A tryptophan on a beta strand, with helices and loops nearby, is the landmark of this site on a DUF2314 domain-containing protein from Hyphomonas. The binder is a 79-residue helical miniprotein. Nothing here is measured experimentally: all structures and binding effects are computational predictions.

Target: MRAAVLFAALALLAACGGERVAEDGPPPLYKYTALKEAVTDARQTLPVFWKAYESGNPAYSDFALNVTTGSDRYTEEHVWLTDIRHVDGEHYAGVIPEDHEIRDGLAPGDMIAFLPEQVADWRFREDGKFRGAYTTRAMMNLAPDANIDNIRAMFHDSPVP

Starting binder: DRREDPRENFEVADIIISAAIFLLRNGLITDRLLNFLERELRYIVAEIAKDREGRRFLRRIRRYLRRFRRLIRARRRRR

Computed backbone of the complex, before any changes:
Amino acid sequence: MRAAVLFAALALLAACGGERVAEDGPPPLYKYTALKEAVTDARQTLPVFWKAYESGNPAYSDFALNVTTGSDRYTEEHVWLTDIRHVDGEHYAGVIPEDHEIRDGLAPGDMIAFLPEQVADWRFREDGKFRGAYTTRAMMNLAPDANIDNIRAMFHDSPVP
Amino acid sequence: DRREDPRENFEVADIIISAAIFLLRNGLITDRLLNFLERELRYIVAEIAKDREGRRFLRRIRRYLRRFRRLIRARRRRR
């Protein structure tokens, strides 16, 4: 009697705990909503990147696009590419920069082909400070107590000129 | 509401990783910021469920964090 009640209580607690956790689900991502919104904002302002990239303005340098790669939700990665090239039509390519092997399977100098729809962020420097970088800005805002003021100083207040 | 889709946890964690790589490549990441990001990434991954794909992703995150720390240490020793 007591052993059966104890096992039933433990099973119920595990089921309730699991169900209660499942009903709440993964932690609400409200904390990270700004990261998803940053991708949307970057996509909406992408013409600013292309205008700057094509301008030849010597104030602009250090151009990069963040693109999504991979075949499904568990292998999809957001990677920063440099040396962006228009191949033809709507096909583009960019290069994994010389920073080497943070991520498995990506090597410096590798060329990644992409479509415009795969772009998730963009950046360039205007007079040495970053424009764009919507996802990096959003990530830094999650960490105000990490003493990041010196990092923020490397970014223009506005992501666009 | 996409916050209830476990796949969004993988995407969010990866956006954080790519933003951190941005800062690392530009010499802007600090130990304090990396420690914060490590906590956020572990939190996000720990909540994805204990299936094979979640465990594989967690192992990948741990490898990236070790590489971040190695590269930061190497830069401190470099002239």

Each mutant is compared with the reference, the best design so far, which is initially the starting binder.

## Tyr43

Q: Is predicted binding enhanced by changing the binder's tyrosine 43 to phenylalanine?

A: No, it is diminished. Tyr43, on the second helix, rests against target Pro27, whereas phenylalanine only grazes target Tyr32. Removing the hydroxyl may change how the ring sits.

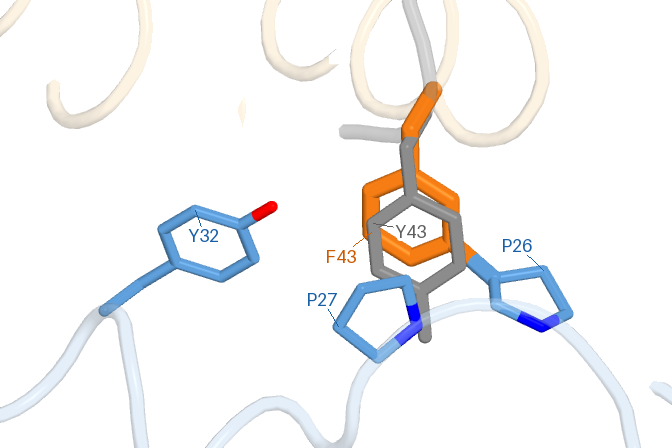
Tyrosine 43 to phenylalanine near target Pro26, Pro27 and Tyr32, with the old side chain gray, the new one orange and target residues blue. Only one of the repeated predictions is pictured each time, with dashes for its possible hydrogen bonds; the text counts only contacts that most of the models share.

## Ile16

Q: What happens to predicted binding if we change isoleucine 16 to phenylalanine?

A: It is roughly unchanged. This first-helix isoleucine touches target Met139, and the ring also reaches target Tyr32 and Leu35. However, the binder shifts and loses contacts with target Glu77 and Pro97, perhaps cancelling the gain.

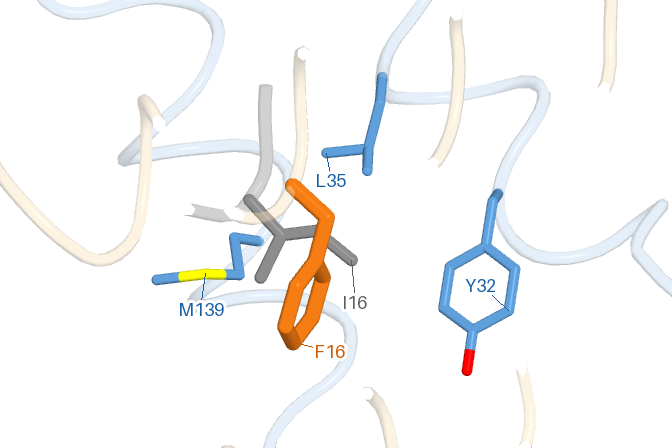
Isoleucine 16 to phenylalanine, with target Tyr32, Leu35 and Met139.

## Phe22

Q: Could changing phenylalanine 22 to alanine tighten the binder's predicted hold?

A: No, the modelled hold is far looser. The first-helix ring nestles among target Trp80, Arg123, Phe130, Ala133, Thr136 and Phe155. Alanine reaches only Trp80, probably leaving this largely nonpolar pocket unfilled.

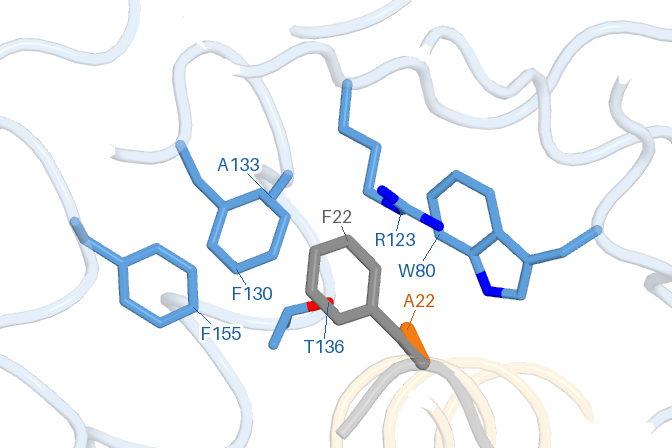
Phenylalanine 22 to alanine, with target Trp80, Arg123, Phe130, Ala133, Thr136 and Phe155.

## Glu40

Q: Is my colleague right that changing glutamate 40 to methionine worsens predicted binding?

A: No, the mutant is predicted to bind more strongly, and it becomes the reference. From the second helix, glutamate forms a salt bridge with target Lys31 and a hydrogen bond with target Tyr32. In a shifted pose, methionine instead lies against the target's Pro26, Pro27, Tyr32 and Leu142. A flexible, nonpolar chain apparently suits these rings and hydrocarbon surfaces better than a charge.

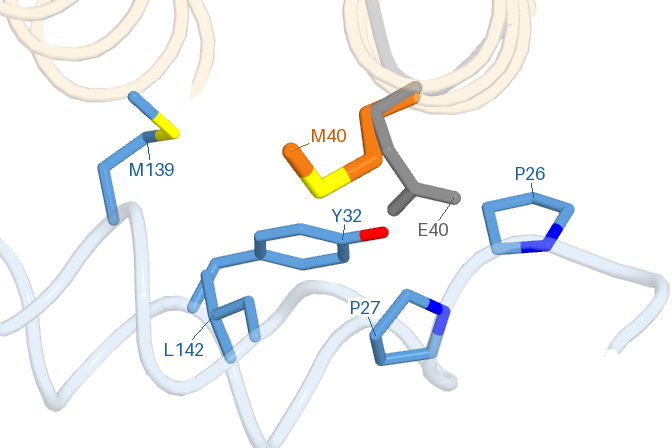
Glutamate 40 to methionine, with the old binder overlaid on the new pose, near target Pro26, Pro27, Tyr32 and Leu142.

## Leu33

Q: Would changing leucine 33 to serine disrupt predicted binding?

A: Yes, severely. Leucine, on the second helix, only brushes target Ala143, Asn147, Ile148 and Ile151. Serine hydrogen-bonds to target Asp145, but binder Met40 loses touch with target Leu142. Leucine's bulk may help seat the helix, although its light contacts hardly explain so large a loss.

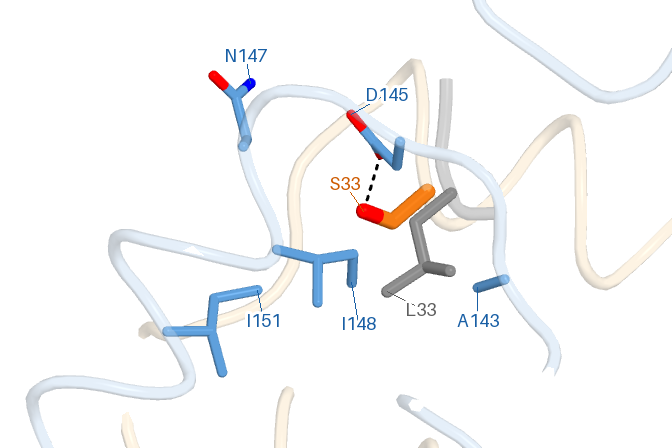
Leucine 33 to serine, with target Ala143, Asp145, Asn147, Ile148 and Ile151.

## Arg32

Q: Does changing arginine 32 to methionine leave less predicted affinity than the reference has?

A: Yes, far less. Both side chains lean on target Asn147 from the second helix, so the local contacts do not explain the drop. Elsewhere, binder Phe36 and Glu47 lose target Pro26 and Leu29, respectively.

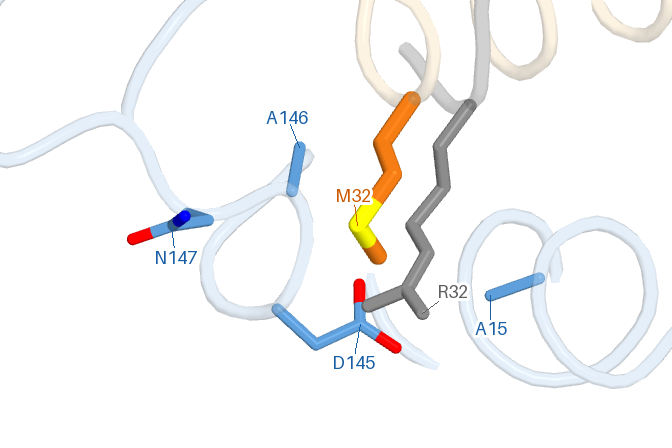
Arginine 32 to methionine, with the old binder overlaid on the new pose, near target Asp145, Ala146 and Asn147.

## Glu11

Q: Is predicted binding enhanced by changing glutamate 11 to isoleucine?

A: No, it is diminished. The first-helix glutamate lies against target Lys36, while isoleucine merely skims target Arg73, Glu76 and His78. Binder Tyr64 also loses its hydrogen bond to the backbone of target Asp104. A long acidic chain may better suit the nearby lysine.

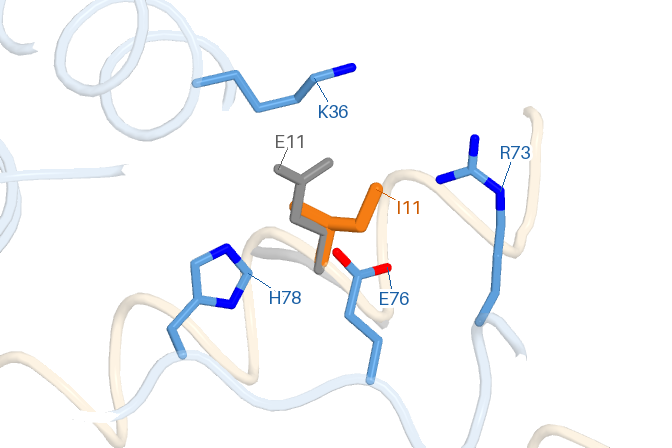
Glutamate 11 to isoleucine, with target Lys36, Arg73, Glu76 and His78.

## Phe22 again

Q: What happens to predicted binding if we change phenylalanine 22 to tyrosine?

A: It gets much weaker, and the complex cannot be modelled reliably. The pocket lined by target Trp80, Phe130 and Phe155 may lack room or a partner for the hydroxyl, but the new contacts are unknown.

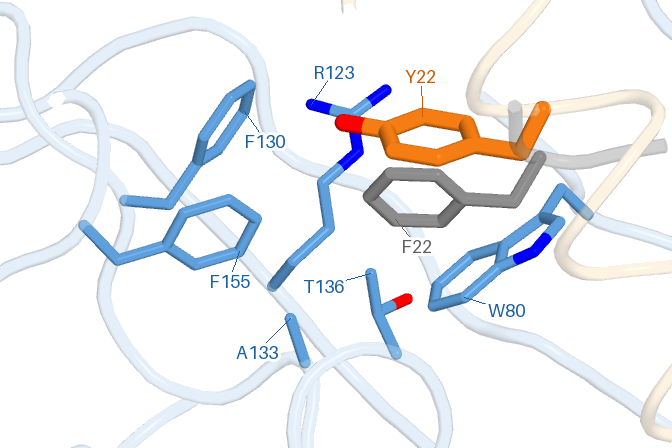
Phenylalanine 22 to tyrosine, with target Trp80, Arg123, Phe130, Ala133, Thr136 and Phe155.

## Another ring at position 22

Q: Could changing phenylalanine 22 to tryptophan tighten the predicted hold?

A: No, the modelled hold is far looser, again without a trustworthy pose. Since both smaller and larger replacements fare badly, the target pocket seems closely matched to phenylalanine.

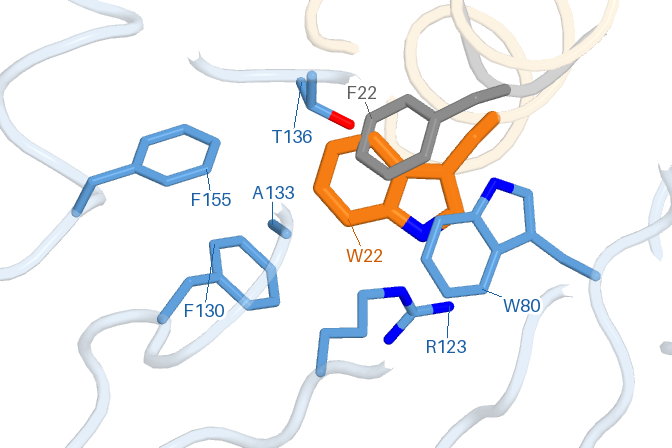
Phenylalanine 22 to tryptophan, with target Trp80, Arg123, Phe130, Ala133, Thr136 and Phe155.

## Leu37

Q: My colleague expects poorer predicted binding from changing leucine 37 to tyrosine. Is that so?

A: No, predicted binding is stronger, and this mutant, which keeps Met40, becomes the reference. Leucine, on the second helix, rests on target Met139. Tyrosine preserves that contact and adds a hydrogen bond to the same residue's backbone, a combination that plausibly explains the gain. Binder Ile15 also picks up target Val39 and Met139.

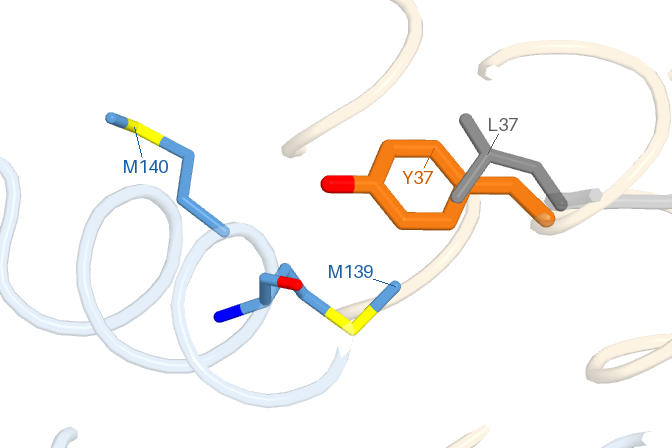
Leucine 37 to tyrosine, with target Met139 and Met140.

## Ser18

Q: Would changing serine 18 to glutamate disrupt predicted binding?

A: Yes, severely. This first-helix serine sits against target Trp80, shares a backbone hydrogen bond with it, and also hydrogen-bonds to target Asn66. Glutamate keeps only the packing, and the binder shifts. A long, charged chain probably fits poorly this close to the target's strands.

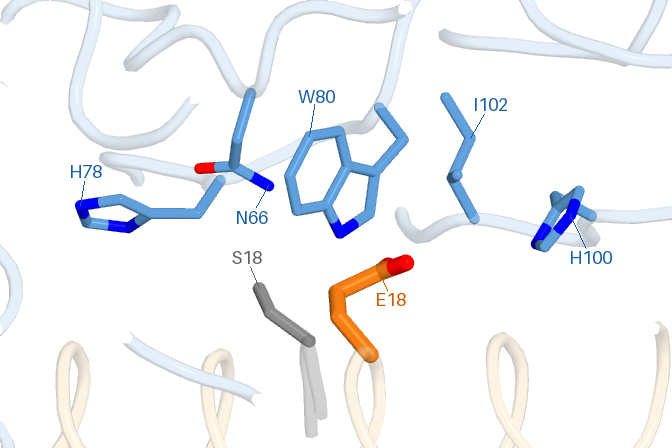
Serine 18 to glutamate, with target Asn66, His78 and Trp80.

## Asn26

Q: Does changing asparagine 26 to methionine leave less predicted affinity?

A: Yes, far less. Near the end of the first helix, asparagine hydrogen-bonds to target Arg125 and touches target Phe130. Methionine keeps only the Phe130 contact, and binder Ser18 loses its hydrogen bonds too. The arginine seems to need a polar partner.

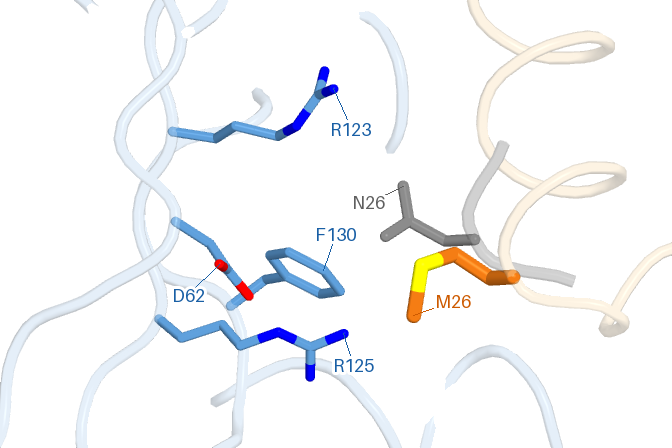
Asparagine 26 to methionine, with target Arg123, Arg125 and Phe130.

## Glu11 again

Q: Is predicted binding enhanced by changing glutamate 11 to aspartate?

A: No, it is greatly diminished. Glutamate now just skirts target Lys36, Val39 and His78, and the shorter aspartate brushes only His78. Binder Ile15 and Ile21 lose target Met139 and Trp80, respectively. Charge alone appears insufficient, and reach may matter, though such faint contacts leave the size of the loss unexplained.

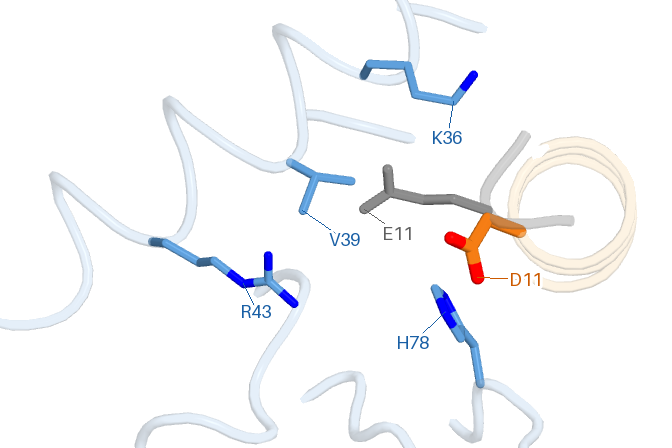
Glutamate 11 to aspartate, with target Lys36, Val39 and His78.

## Arg32 again

Q: What happens to predicted binding if we change arginine 32 to histidine?

A: Very little, so the reference stands. In this reference, arginine both touches and hydrogen-bonds to target Asn147, and histidine does the same. Given the methionine result, polarity may matter more here than a full positive charge.

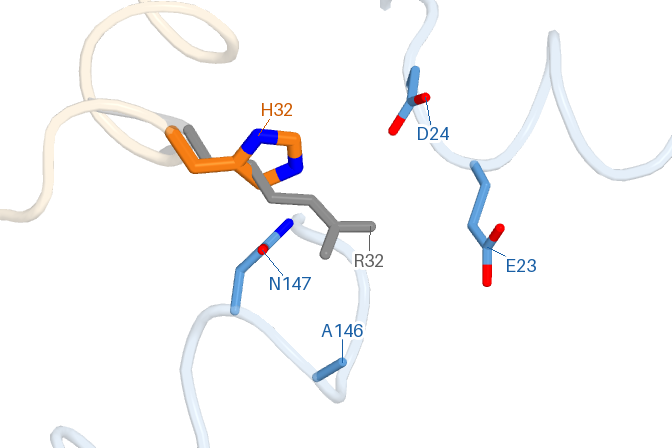
Arginine 32 to histidine, with target Ala146 and Asn147.

## Glu47

Q: Could changing glutamate 47 to glutamine tighten the predicted hold?

A: No, the modelled hold stays similar. Both residues lie against target Leu29 from the second helix. They are alike in shape, and a contact with leucine presumably has little use for charge.

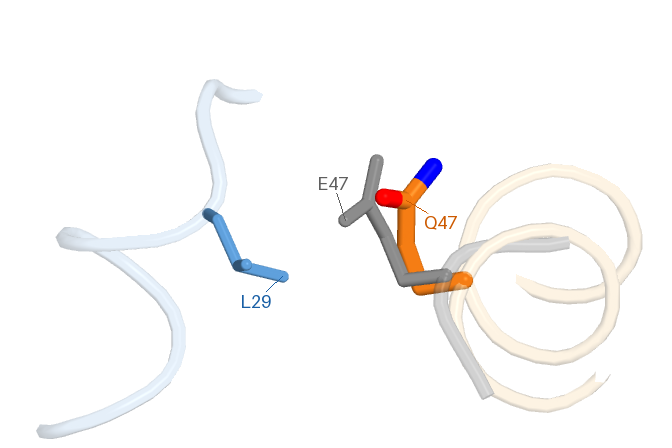
Glutamate 47 to glutamine, with target Leu29.

## Ser18 again

Q: Is it true, as my colleague thinks, that changing serine 18 to glycine weakens predicted binding?

A: No, it is comparable, and the reference keeps serine. Glycine gives up the hydrogen bond to target Asn66 and the packing on target Trp80, but retains the backbone hydrogen bond to Trp80. Set beside the glutamate result, this suggests that smallness matters more than the hydroxyl.

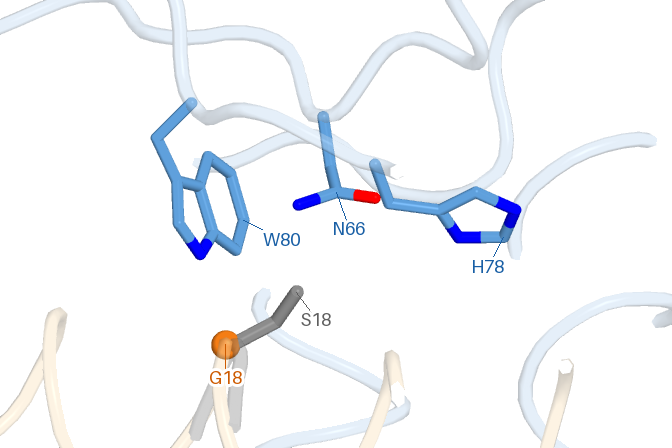
Serine 18 to glycine, with target Asn66, His78 and Trp80.

## Asp14

Q: Would changing aspartate 14 to lysine disrupt predicted binding?

A: Yes, severely. The first-helix aspartate lies against target Glu77 and His78 and hydrogen-bonds to the His78 backbone. Lysine trades that bond for a salt bridge with target Glu76, while binder Ile15, Ile21 and Met40 each lose a contact. The short backbone link may position the helix better than a flexible charge pair.

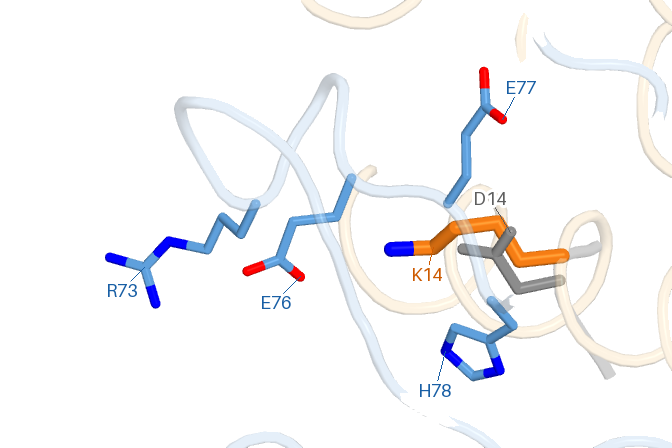
Aspartate 14 to lysine, with target Glu76, Glu77 and His78.

## What the target wants

The best design carries two substitutions, glutamate 40 to methionine and leucine 37 to tyrosine. It is predicted to bind far better than the starting binder, with a confidently modelled interface.

Final binder: DRREDPRENFEVADIIISAAIFLLRNGLITDRLLNFYERMLRYIVAEIAKDREGRRFLRRIRRYLRRFRRLIRARRRRR

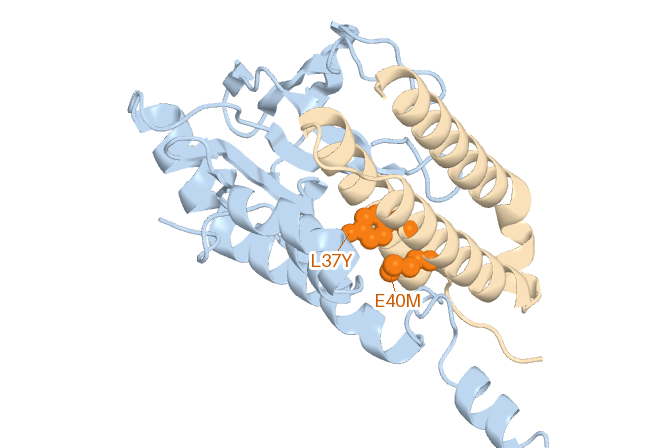
The final complex, with the target pale blue, the binder pale orange and the side chains that differ from the start as orange spheres.

On the binder's first helix, the predictions favor phenylalanine at 22 in the pocket beside target Trp80, with a small residue at 18. They also favor Asp14 and Asn26 as hydrogen-bond partners for the target's His78 backbone and Arg125, and glutamate at 11.

On the second helix, they favor nonpolar Met40 against target Pro26, Pro27 and Tyr32, and Tyr37 both packing on target Met139 and bonding to its backbone. Leu33 and Tyr43 are worth keeping, as is arginine or histidine at 32 beside target Asn147. Binder positions 16 and 47 tolerate the changes tried. The third helix, untested here, offers arginines to the target's Glu76, Glu77, Asp99 and Asp104.

The predictions argue against resizing the ring at binder position 22, putting a long charged chain at 18, shortening 11, or making 26 or 32 nonpolar. A new salt bridge or hydrogen bond, as with lysine at 14 or serine at 33, need not repay the contacts it displaces.